The target is a HIRAN domain-containing protein, possibly a single domain of it.

Target sequence: MSQMRTYIVGSVHHKGAREAIADLRTDEVLTLRREPHNQYDRNAVAVYDACGQMLGYIPRQDAPAVAKVLDLKLPAVAKCRAKGTTSVEINWETKQYEQQP

Starting nanobody, numbered sequentially rather than by an antibody scheme: QVQLQESGGGLVQAGGSLRLSCTYSGQVSSIKALGWFRQAPGKERETVATIKLYGTTTQYADAVKGRFTISRDNAKDTVYLEMNSLKPEDTAVYYCASRFLLRGRLTWVNWGQGTQVTVSS

Predicted starting complex, target first:
């Protein structure tokens, strides 16, 4: 089991994102979505809330690690760390990754 | 397990209004979000509106923004879809579903049987 603490960036560019972040509860589950064809970052990972509202992106410095987890199809769970904030905790399994030659 | 049941569909003239209801029961504390979906003949099921079980955040498909309103009454375990300014292209079977965390992913499950909405021109 591996963990990363990160945050959401770019929310100002997505309609409704600021309000949706303010509505987040501690430990609320978030959806991570890969955007491998993103013209600004091939490692882009978008973040959505439970109703499908776009919240923003994982920061460029953290995106490569998160993108690798998602591209390997490892089970991963993202959660809001503190209500009303952009703070995110991502947990994933490393078993399948460790078995690679 | 969660069971969902839709009601309130029917025949209405273009420009008219309907209110759909979806009552949910069972392990309701595990629900993360509720949603209304629709499927017209020959088309894939599409998202209409979604709402978090707690909080105020909602999401709408572009085609229904400004005409439809999703709401919930947690005391009655019911989610509503208020549909105004209906158009013939809104004709579809409308489904309610719940979203759960399953194996690390938020997944739409526990679909109701659907309620027919028909909008005549």
């Amino acid at each position: 089991m591996s963990q990363m603490r990160t945050y959401i960036v770019g929310s100002v560019h997505h309609k409704g994102a600021r309000e949706a972040i303010a509505d987040l509860r501690t430990d609320e589950v978030l959806t991570l979505r890969r955007e491998p064809h993103n013209q600004y970052d091939r490692n882009a990972v978008a973040v959505y809330d439970a109703c499908g509202q776009m919240l923003g992106y994982i920061p460029r410095q953290d995106a490569p690690a998160v993108a690798k987890v998602l591209d390997l199809k490892l089970p991963a769970v993202a959660k809001c760390r503190a209500k009303g904030t952009t703070s995110v905790e991502i947990n994933w399994e490393t078993k399948q990754y460790e078995q690679q030659p | 397990q969660v069971q969902l049941q839709e009601s309130g569909g029917g025949l209405v003239q273009a420009g008219g209004s309907l209110r759909l209801s979806c009552t949910y029961s069972g392990q309701v504390s595990s629900i993360k979000a509720l949603g209304w979906f629709r499927q017209a003949p020959g088309k894939e099921r599409e998202t209409v509106a979604t709402i978090k079980l707690y909080g105020t955040t909602t999401q709408y498909a572009d085609a229904v923004k400004g005409r439809f309103t999703i709401s919930r009454d947690n005391a009655k375990d019911t989610v509503y879809l208020e549909m105004n300014s209906l158009k013939p292209e809104d004709t579809a079977v409308y489904y309610c579903a719940s979203r759960f965390l399953l194996r690390g992913r938020l997944t739409w499950v526990n679909w109701g049987q659907g309620t027919q909405v028909t909008v005549s021109s």

All structures and binding outcomes here come from computation rather than experiment.

Round 1 introduces K52R, T58Y and G104D into the starting design, the initial reference. Binder K52 forms salt bridges with target D23 and E28, hydrogen-bonds to the D23 backbone and packs against E28, A50 and C51; T58 and G104 only graze the target. The variant is predicted to underperform the reference by a wide margin. R52 keeps the polar contacts and D104 meets target P75, A76 and V77, but binder T57 loses its hydrogen bonds to target D23. That loss may outweigh the gains, although no single substitution can be blamed.

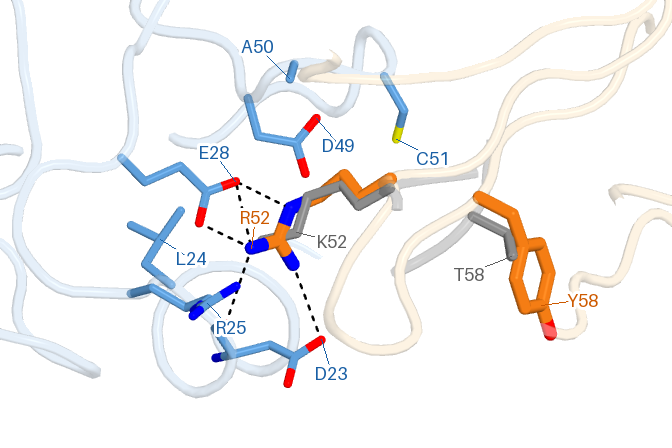
K52R and T58Y near target D23, E28 and C51, with old side chains gray, new ones orange and target residues blue. Only one of the repeated predictions is pictured each time, with dashes for its possible hydrogen bonds; a bond that most other predictions lack is treated as absent in the text.

Round 2 tests K52F alone, replacing the lysine that bridges target D23 and E28. According to the prediction, the binder becomes far worse at holding the target. No reliable pose emerges, probably because an uncharged ring cannot pair with the two carboxylates.

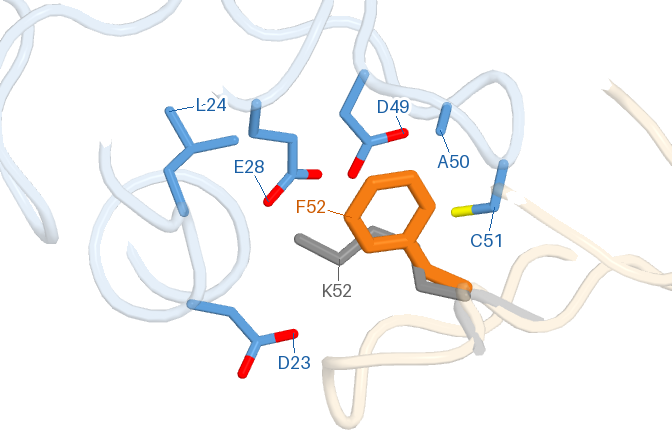
K52F overlaid on the reference pose, near target D23, E28 and C51.

Round 3 combines Y54R, T56K and R99K. Binder Y54 rests against target R25, the T56 backbone hydrogen-bonds to target D23, and R99 bonds to the backbone of target A50. Together the substitutions yield a tighter predicted binder, which becomes the reference. The new residues make the same contacts, leaving the gain unexplained, though added positive charge near the acidic target residues may help.

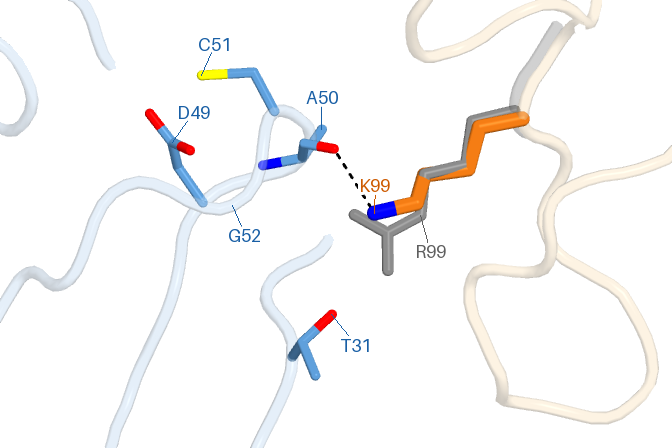
R99K near target D49, A50 and C51.

Round 4 evaluates G55S, at a CDR2 glycine that brushes target D23. The computed call is strongly unfavorable. The variant has no dependable pose, suggesting that the loop needs glycine's backbone freedom or lacks room for a side chain.

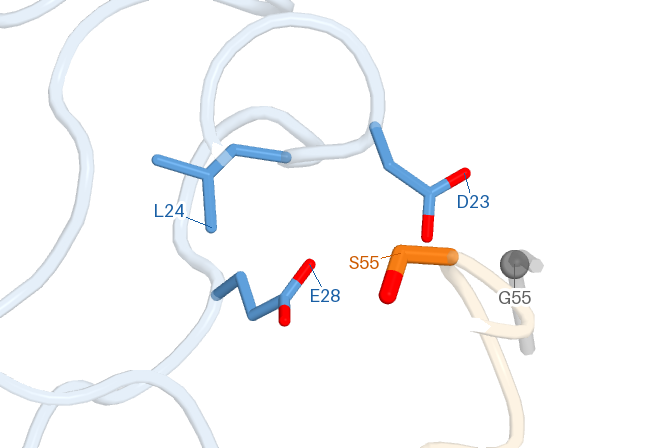
G55S overlaid on the reference pose, near target D23, L24 and E28.

Round 5 makes T57S, K99A and R105P. Binder T57 hydrogen-bonds to target D23 through both backbone and side chain and packs against C51 and Q53; K99 bonds to the target A50 backbone, and R105 has no stable contact. Their predicted effect is to reduce binding sharply. No pose is trustworthy, and the missing threonine methyl, the lost lysine amine or a proline-constrained CDR3 could each contribute.

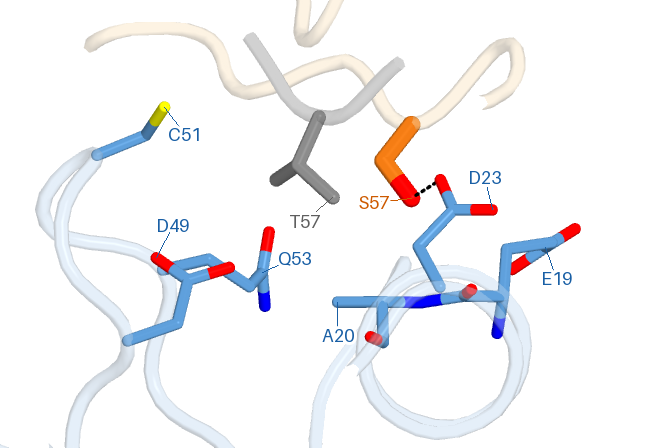
T57S near target D23, C51 and Q53.

Round 6 applies T50I, Q59S and L106A. Binder T50 hydrogen-bonds to the target C51 backbone, Q59 lies along target C51, G52 and Q53 and bonds to the last, and L106 covers target V29 and A50. The modelled outcome for target engagement is a large loss. The complex is not placed with confidence, plausibly because one hydroxyl disappears and two packing side chains shrink at once.

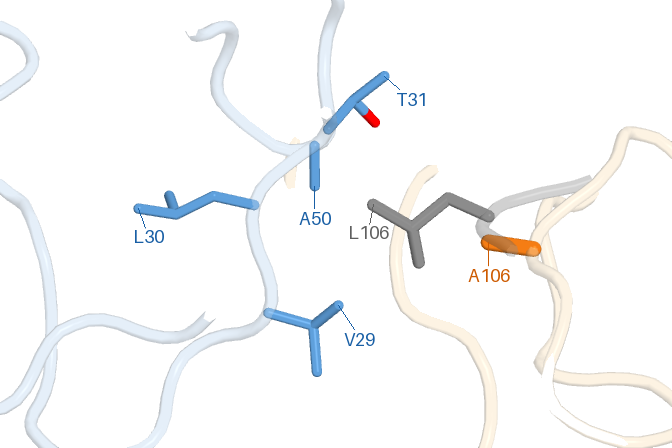
L106A overlaid on the reference pose, near target V29 and A50.

Round 7 tests T57F alone, at the threonine that engages target D23, C51 and Q53. The binder bearing it is predicted to underperform the reference. F57 reaches target E19 and A20 and keeps the backbone bond to D23, but the side-chain bond is gone and binder K52 no longer packs against target C51. The extra surface apparently does not repay these losses.

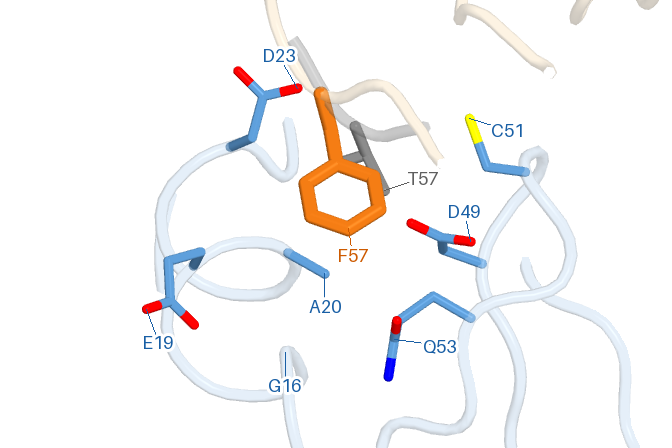
T57F near target E19, A20, D23, C51 and Q53.

Round 8 makes G104A, at a CDR3 glycine that skims target A76 and V77. According to the prediction, the binder holds the target better, and it becomes the reference. A104 packs against target P75, so the methyl probably adds a small hydrophobic contact and may also steady the loop.

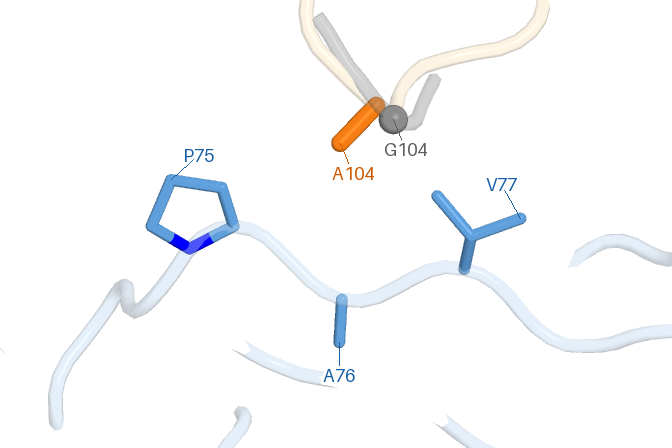
G104A near target P75, A76 and V77.

Round 9 combines L53K, F100E and L102I, none at a position with lasting target contact. The set yields a tighter computed binder and is carried into the reference. The new residues also stay clear of the target, so contacts explain neither the gain nor which substitution supplies it.

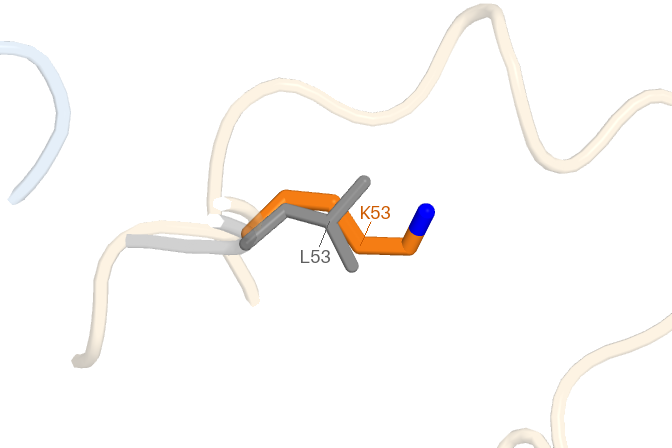
L53K, with no target residue close enough to draw.

Round 10 evaluates T50V, G55S and L101R. Binder T50 bonds to the target C51 backbone, G55 lies lightly against target D23 and R25, and L101 packs on target V29. The predicted call is strongly unfavorable. No credible pose results, as with G55S alone, so the cost of removing the hydroxyl or placing a charge beside target V29 cannot be separated.

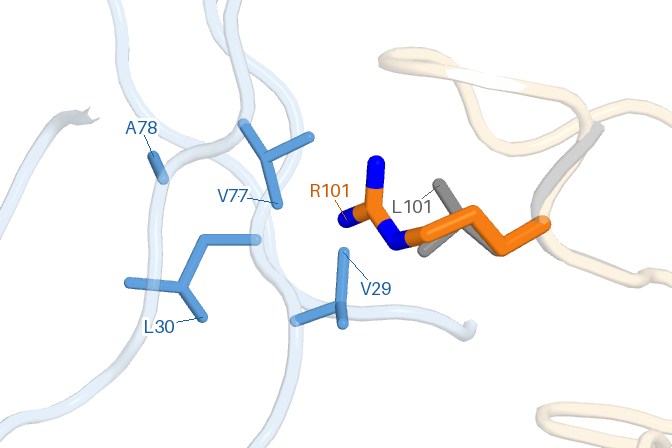
L101R overlaid on the reference pose, near target V29 and V77.

Round 11 makes K56R, where the binder backbone hydrogen-bonds to target D23. The predicted effect on binding is essentially nothing, and K56 is retained. R56 keeps the bond, as expected of a main-chain contact, while binder A104 picks up target A76 without evident benefit.

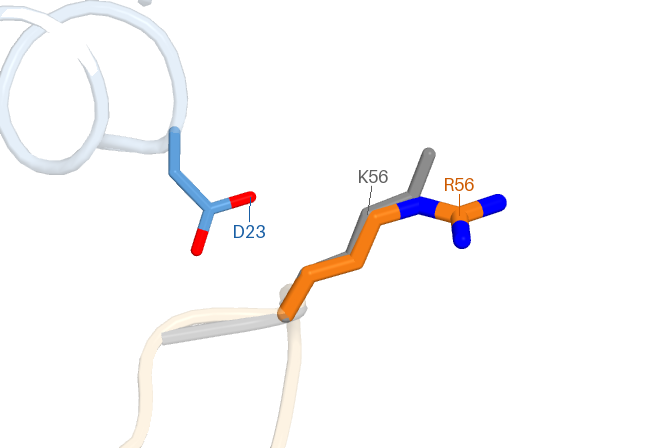
K56R near target D23.

Round 12 applies T50M, T57I and L106V, replacing the threonines that bond to target C51 and D23 and the leucine over target V29 and A50. The computed outcome is a large loss of engagement. M50 and I57 still pack but lose the side-chain hydrogen bonds, V106 scarcely reaches target V29, and binder Q59 stops packing against target G52 and Q53. The damage is probably shared among these changes.

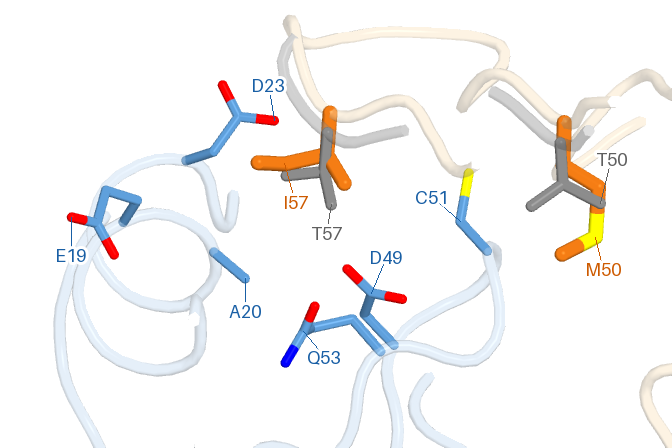
T57I and T50M near target A20, D23 and C51.

Round 13 combines K32D, R54S and T57I. Binder K32 grazes target A50, R54 packs against the like-charged target R25, and T57 bonds to target D23. The variant is predicted to fall far below the reference. It has no reliable pose; losing the T57 hydroxyl is one likely factor, and a new acid facing an already acidic surface may be another.

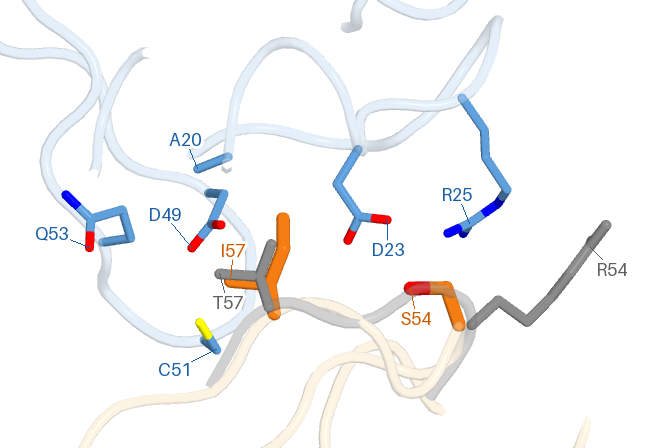
T57I and R54S overlaid on the reference pose, near target D23, R25 and C51.

Round 14 tests R54Q, at the arginine beside target R25. According to the prediction, the binder is no better or worse at holding the target, and R54 stays. Q54 preserves the packing without the charge, suggesting that repulsion here costs little.

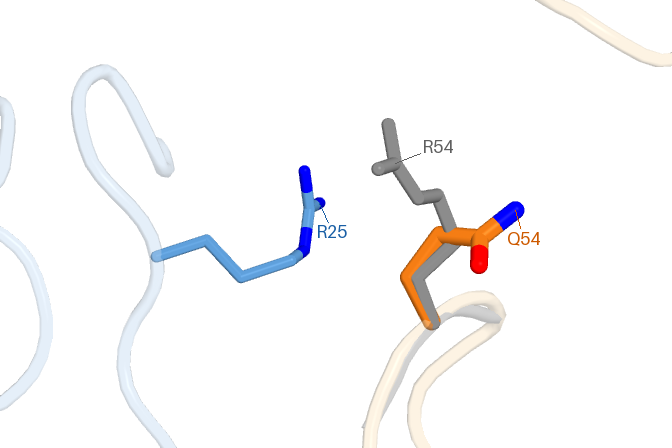
R54Q near target R25.

Round 15 makes R103Y, at a residue in marginal contact with target P75. It yields a binder modelled as equivalent to the reference and is not adopted. Y103 has no persistent target contact, so this side chain probably contributes little.

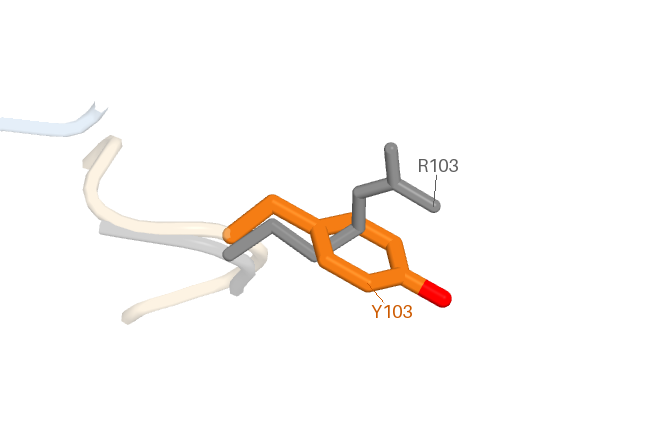
R103Y, with no target residue close enough to draw.

Round 16 evaluates T50I, K99L and L106F. Binder T50 and K99 bond to the backbones of target C51 and A50, respectively, and L106 covers target V29 and A50. The computed call is strongly unfavorable. All three replacements pack against the target, but both hydrogen bonds vanish, and binder A33, T57 and Q59 each lose packing. Hydrophobic bulk appears to be a poor exchange for donors to the target backbone.

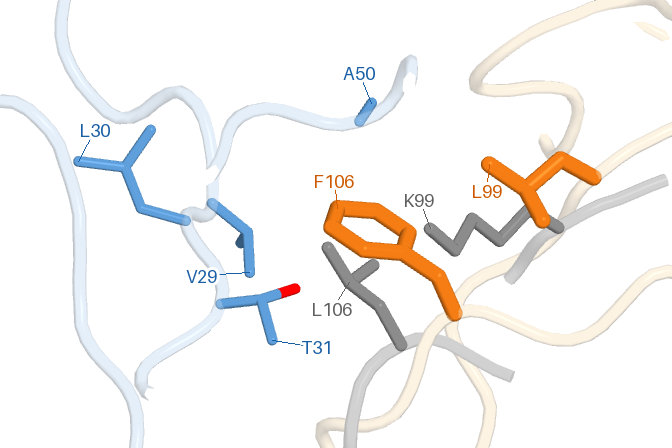
L106F and K99L near target V29, T31 and A50.

The best design overall comes from round 9 and carries L53K, Y54R, T56K, R99K, F100E, L102I and G104A. Its interface is modelled with confidence, and it is predicted to bind far better than the start.

Final sequence: QVQLQESGGGLVQAGGSLRLSCTYSGQVSSIKALGWFRQAPGKERETVATIKKRGKTTQYADAVKGRFTISRDNAKDTVYLEMNSLKPEDTAVYYCASKELIRARLTWVNWGQGTQVTVSS

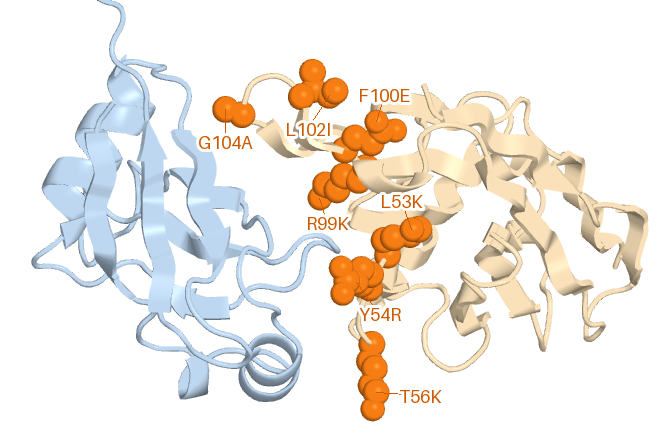
The final complex, with the target pale blue, the binder pale orange and side chains that differ from the start as orange spheres.

The predictions favor a polar core built around CDR2: lysine at binder position 52 between target D23 and E28, threonine at 57 bonding to D23, and glycine at 55. They also favor donors to the target A50 and C51 backbones, from K99 and T50, and Q59 alongside target Q53, although these positions change only in combinations. Modest hydrophobic side chains suit the rest, with binder A33 on target A50, L101 and L106 on target V29, and A104 on target P75. Binder positions 54, 56 and 103 tolerate some variation. The changes to avoid are removing the charge at 52, adding a side chain at 55, and trading the core's hydrogen bonds for hydrophobic bulk.